Designing a minibinder against a DUF4440 domain protein

The binder covered a largely nonpolar surface of a DUF4440 domain-containing protein from Actinomycetes, where the edge of a beta sheet meets a helix and its neighbouring loops. All structures and binding outcomes here came from a prediction model, and none was measured.

Target sequence: MPDAHGEPAEFVLVEELPADGVLSNPMPAVRQIPLPIALALEPGSTGRVSAMEIPHVEDLADHTADEAAIRAIIADTEQAFNTGDAELFVEHMAANASGVGVTGVELAGRAATLEASRVAFAGPLKGQRARYEVAGITFVRPDVALARKHAWAVDEAGELVDVGHAMTALYVLTKEQGRWWVVARQNTLVG

Starting binder, 64 residues: MNERNRKAAESIVEQYREARRKHGKDSPETVDLLESLIKQYLYFQIGSYDPELLDYIREEVSKD

Mutations always refer to the binder. Each design was built on the running best, initially this starting sequence, and compared with it.

The first design combined A8F, L37V and Y43M, and came out behind in the prediction. The binder's Ala8 and Leu37 had rested against target Pro124, while its Tyr43 lay across the target's strand residues Gly99, Val100, Gly101, Val105 and Leu107. The model could not place the variant reliably, so the cause stayed unclear.

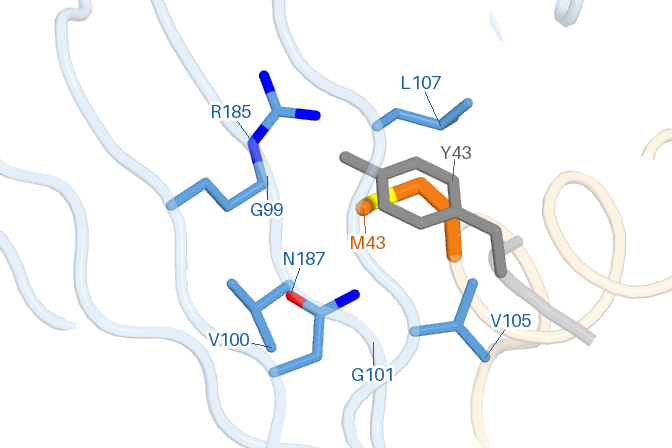
Y43M near target Gly99, Val100, Gly101, Val105 and Leu107, with the old side chain gray, the new one orange and target residues blue. Each close-up shows one of several predicted models, with close polar atoms joined by dashes; a bond that most other predictions lack is treated as absent in the text.

With R4W, F44R and I46L, predicted affinity was lower. Binder Arg4 had hydrogen-bonded to target Gln128 and the Arg129 backbone, Ile46 had touched target Trp152, and Phe44 had sat among target Phe89, Ala116, Ser117, Ala120 and Leu125. No dependable binding mode emerged. A charge in that greasy pocket was plausibly costly, though losing Arg4 could also have mattered.

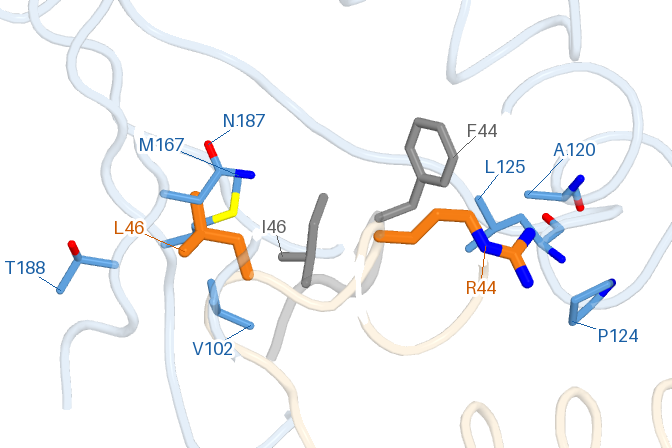
F44R and I46L laid onto the earlier design's pose, near target Val102, Ala120, Leu125 and Met167.

F44L with Q45K left predicted affinity about unchanged. The binder's Leu44 still reached target Phe89, Ser117 and Leu125, although not Ala116 or Ala120, and loop position 45 only grazed the target as either residue. The pocket apparently accepted a smaller hydrophobic group. Neither mutation was kept.

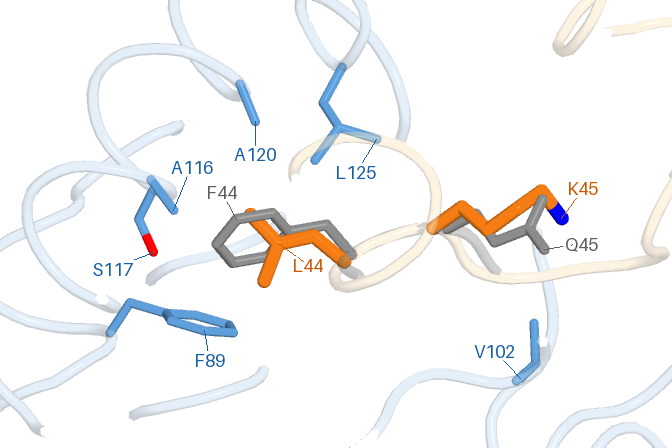
F44L and Q45K near target Phe89, Val102, Ser117 and Leu125, with the old binder laid onto the new pose.

Q40A alone came out far ahead in the prediction and became the running best. Gln40, in the binder's second helix, had leaned on target Ala116 and Val119, whereas alanine met Ala116 and Ala120. A methyl group probably let the two helices nest closely without burying a polar amide.

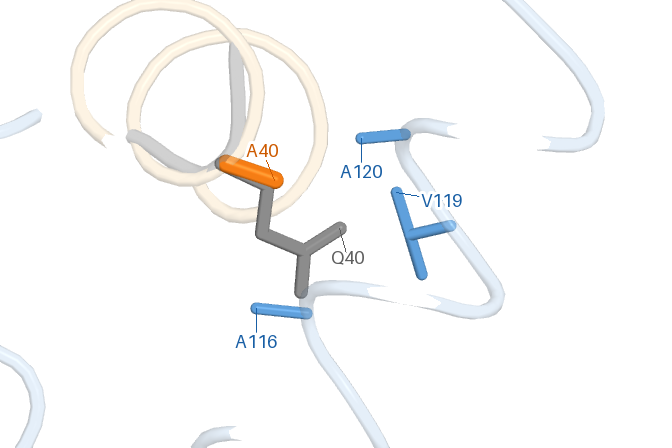
Q40A facing target Ala116, Val119 and Ala120, with the old binder laid onto the new pose.

Predicted affinity decreased sharply with Q15L, A40I and G47L. Binder Leu15 lost glutamine's light touch on target Gly123 and Pro124, Ile40 added contact with target Val119, and Leu47 reached target Ala151, Trp152 and Ala153. But the binder moved, and its Tyr41 lost a hydrogen bond to target Gln128. Extra bulk at 40 or 47 may have pushed it out of register.

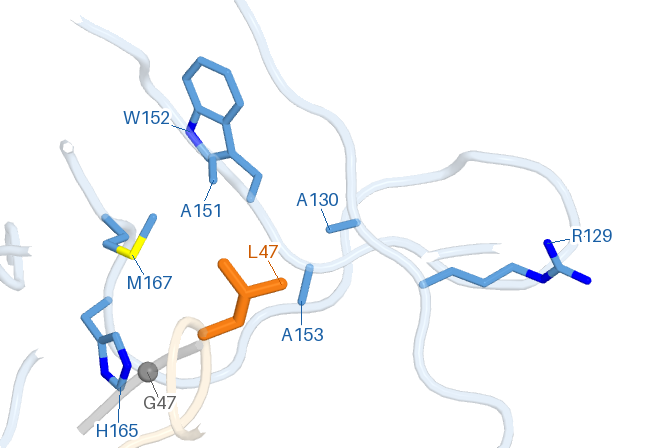
G47L beside target Ala151, Trp152 and Ala153.

The combination of L34E, L42Y and I57V was expected to hurt badly. Binder Leu34 and Ile57 had both contacted target Phe11, and neither replacement did. Tyr42 still touched target Thr103 but lacked the backbone hydrogen bond seen with leucine. The binder settled differently, perhaps through lost hydrophobic contact or crowding at 42.

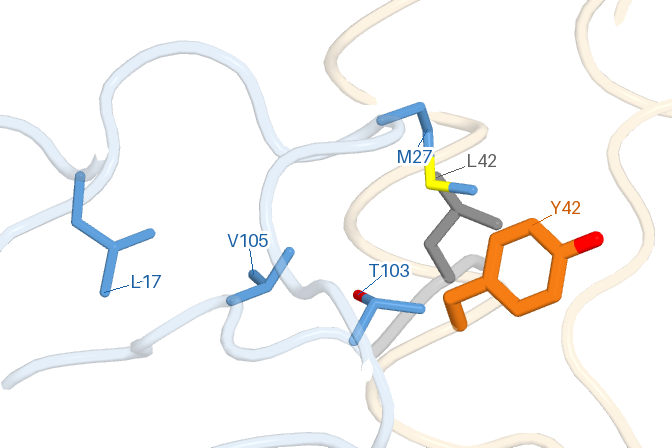
L42Y near target Thr103 and Val105.

K25G, E35D and I38E made a design far less likely to bind, by the model. Binder Lys25 had hydrogen-bonded to the backbone of target Glu7, and Ile38 had lain against target Phe11 and Leu13. Both interactions vanished as the binder repositioned, while position 35 made no lasting contact either way. Glutamate was probably a poor substitute beside those nonpolar residues.

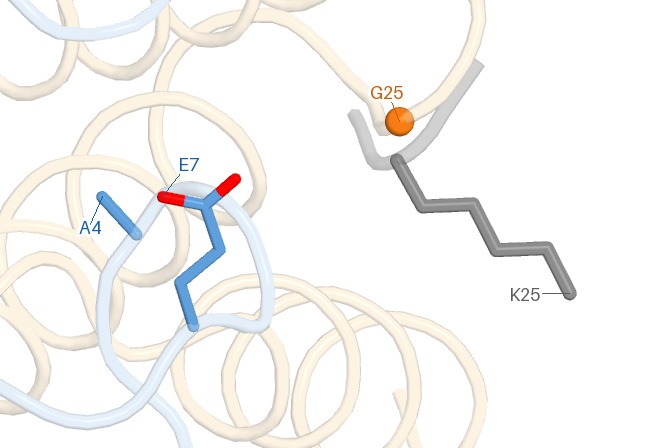
K25G near target Ala4 and Glu7.

R4L plus I38P came out behind in the prediction. Leu4, in the binder's first helix, touched target Gln128 and Val163 but could not reproduce arginine's hydrogen bonds to Gln128 and the backbones of Arg129 and Val154. Pro38 lost target Phe11 and Leu13 and may have distorted the second helix. Either could have caused the altered docking.

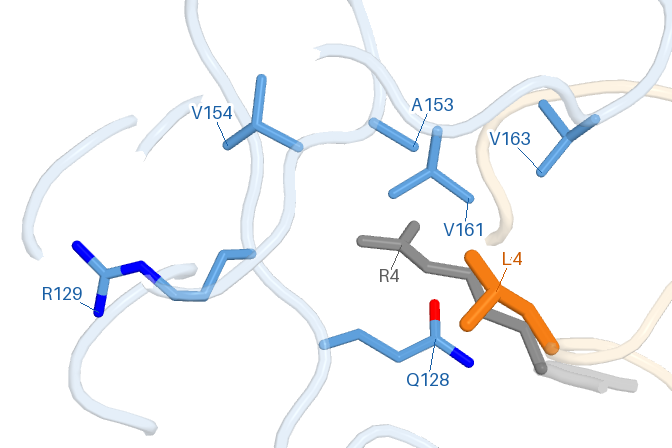
R4L near target Gln128, Arg129, Val154 and Val163.

For L37F, Y41F and D64E, predicted affinity was much lower. Binder Leu37 had fitted against target Val119 and Pro124, and Tyr41 had covered Pro124 and Leu125 while bonding to Gln128. The binder's terminal Asp64 had no regular partner. With no trustworthy complex to inspect, the missing hydroxyl and the larger residue at 37 both remained suspects.

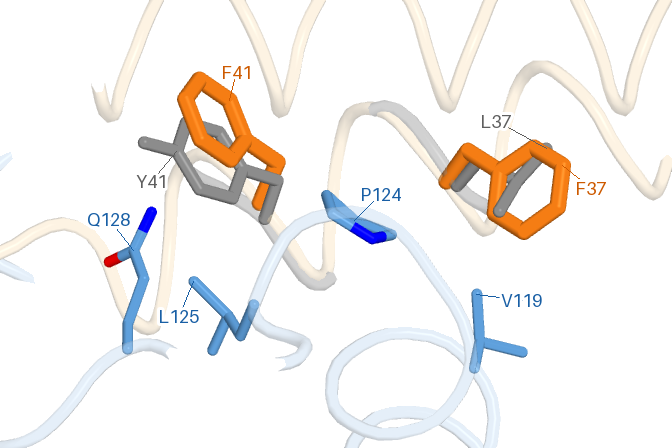
Y41F and L37F near target Val119, Pro124, Leu125 and Gln128.

Y43F on its own came out about level in the prediction and was not kept. The binder's ring still covered target Gly99, Val100, Val105 and Leu107, missing only Gly101. This suggested that the flat nonpolar face mattered more here than the hydroxyl.

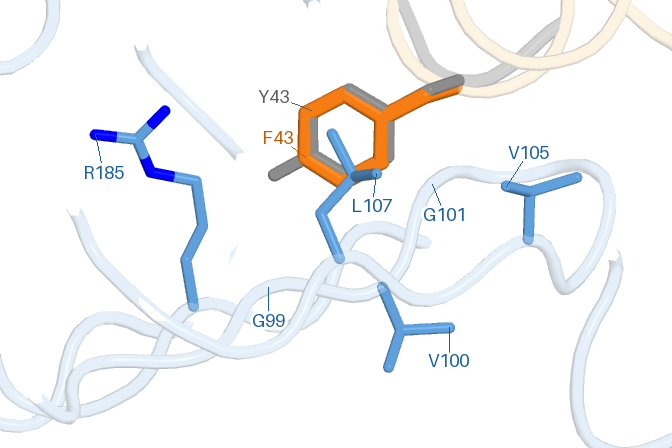
Y43F over target Gly99, Val100, Val105 and Leu107.

The A8L and G47V design fell far behind in the prediction. Binder Ala8 had sat against target Pro124, and Gly47 had skimmed target Val102, Val163, His165 and Leu189. The model found no convincing placement. Both mutations added bulk, and valine may also have restricted a loop shape that glycine allowed.

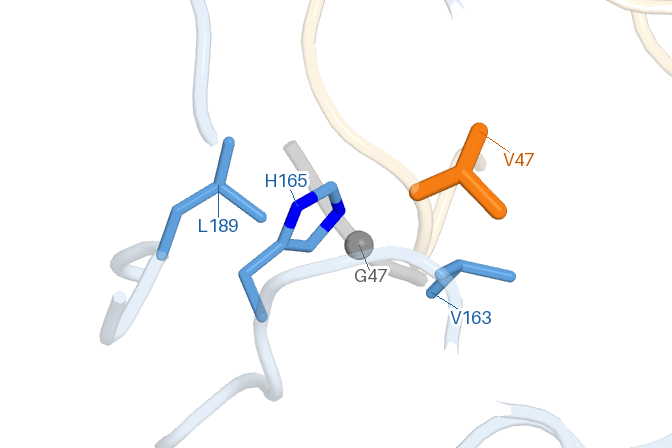
G47V near target Val163, His165 and Leu189.

Y41D, a single mutation, decreased predicted affinity greatly. It removed the binder ring that had covered target Pro124 and Leu125 and the hydroxyl that had reached Gln128, leaving the binding mode uncertain. A short, charged side chain was presumably unable to do either job.

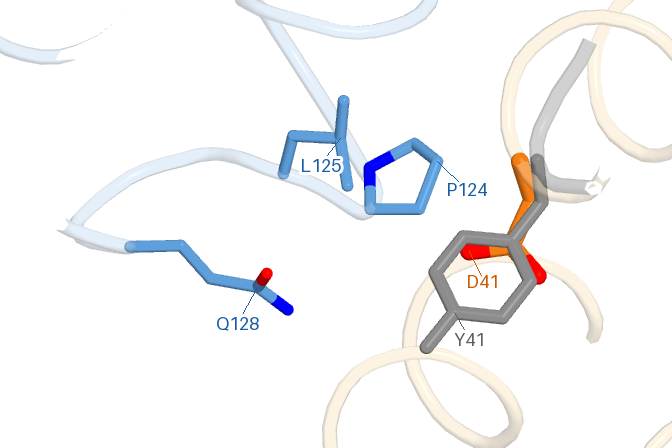
Y41D beside target Pro124, Leu125 and Gln128.

K25L, Y43E and G47Q together were expected to hurt severely. Again there was no reliable complex. The binder had given up the lysine that bonded to target Glu7, the ring over the target's sheet and its loop glycine. A carboxylate facing target Val100, Val105 and Leu107 seemed a poor match, but it was not tested alone.

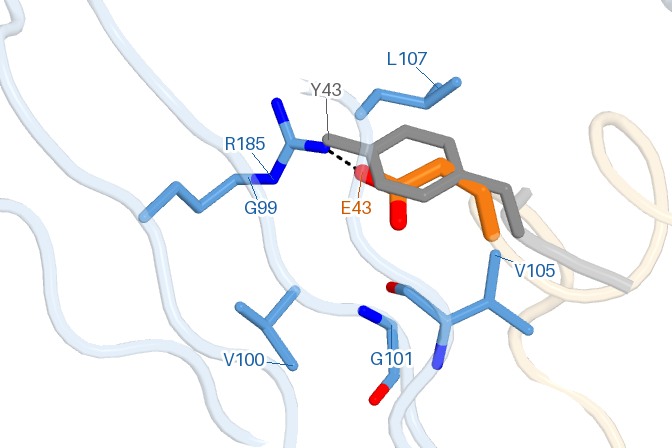
Y43E over target Gly99, Val100, Val105 and Leu107.

Predicted affinity increased with S11T, V31I and K39R, and all three were carried forward. Binder Thr11 sat firmly against target Gly123 and Pro124, which serine had only brushed. Arg39 kept lysine's contact with target Val105 and traded Leu107 for a hydrogen bond to the Glu106 backbone. Binder Ala40 also gained target Val119, while position 31 stayed out of the interface. The added methyl and the new bond were both plausible contributors.

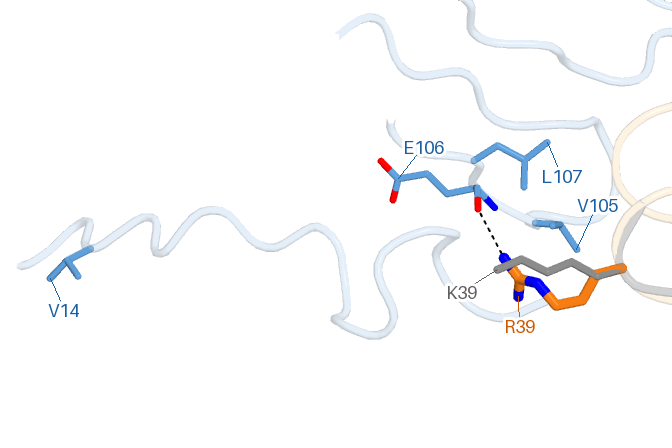
K39R near target Val105, Glu106 and Leu107.

L33R with Q45M was expected to help, and this became the running best. Binder Arg33 only just reached target Val119, and Met45 touched target Thr103 as glutamine had. The contacts did not really explain the gain.

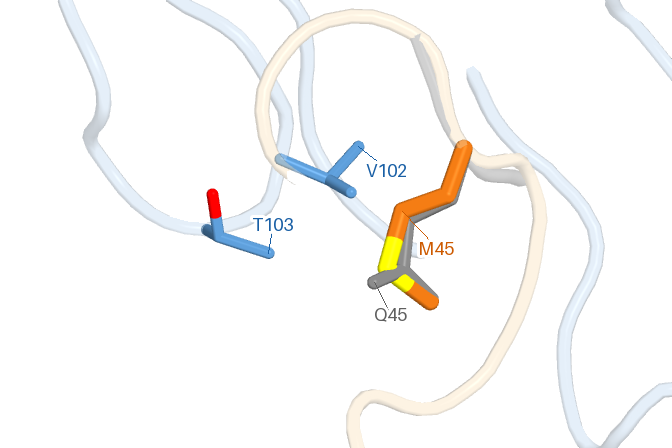
Q45M beside target Val102 and Thr103.

E35N and Y43F made binding neither more nor less likely, by the model, and were not adopted. Binder Asn35 picked up target Leu13, Phe43 covered the same strand residues as tyrosine, and Arg4 lost touch with target Val163. Once more, the hydroxyl at 43 looked dispensable.

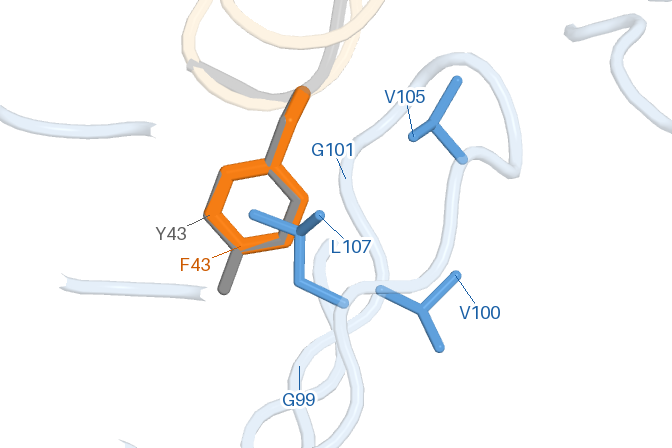
Y43F over target Gly99, Val100, Gly101, Val105 and Leu107, with the old binder laid onto the new pose.

With Y41A and L42V, predicted affinity was far lower. Binder Ala41 retained target Pro124 but lost Leu125 and the bond to Gln128. Val42 still touched target Thr103, without the backbone hydrogen bond or the Val105 contact. The binder's Gln15 and Met45 also lost their holds on target Ala122 and Thr103, respectively. The result fitted a need for tyrosine at 41, although L42V may have shared the blame.

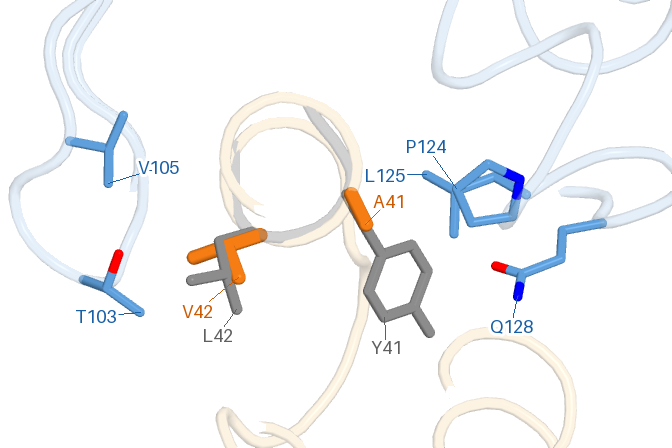
Y41A and L42V near target Thr103, Val105, Pro124, Leu125 and Gln128.

The best design overall carried S11T, V31I, L33R, K39R, Q40A and Q45M. It came out far ahead of the start in the prediction, with a confidently modelled interface.

Final binder: MNERNRKAAETIVEQYREARRKHGKDSPETIDRLESLIRAYLYFMIGSYDPELLDYIREEVSKD

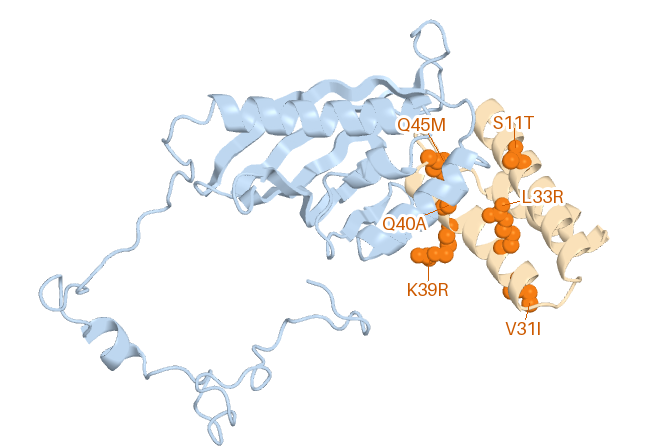
The final complex, with the target pale blue, the binder pale orange and side chains that differ from the start as orange spheres.

Overall, the predictions favored an interface carried by binder positions 40 to 44. They preferred alanine at 40 against the target helix, and tyrosine at 41 to cover target Pro124 and Leu125 and bond to Gln128. Either tyrosine or phenylalanine suited 43 over the sheet, and phenylalanine or leucine suited 44 in the pocket by target Phe89. The evidence for Leu42 beside target Thr103, and for binder Arg4, Thr11 and Arg39 around this core, came only from combined mutations. The clearest things to avoid were glutamine at 40 and aspartate at 41. Less directly, the predictions argued against charge at 43 or 44, bulk at 8 or 47, and giving up the hydrophobic residues at 34 and 38.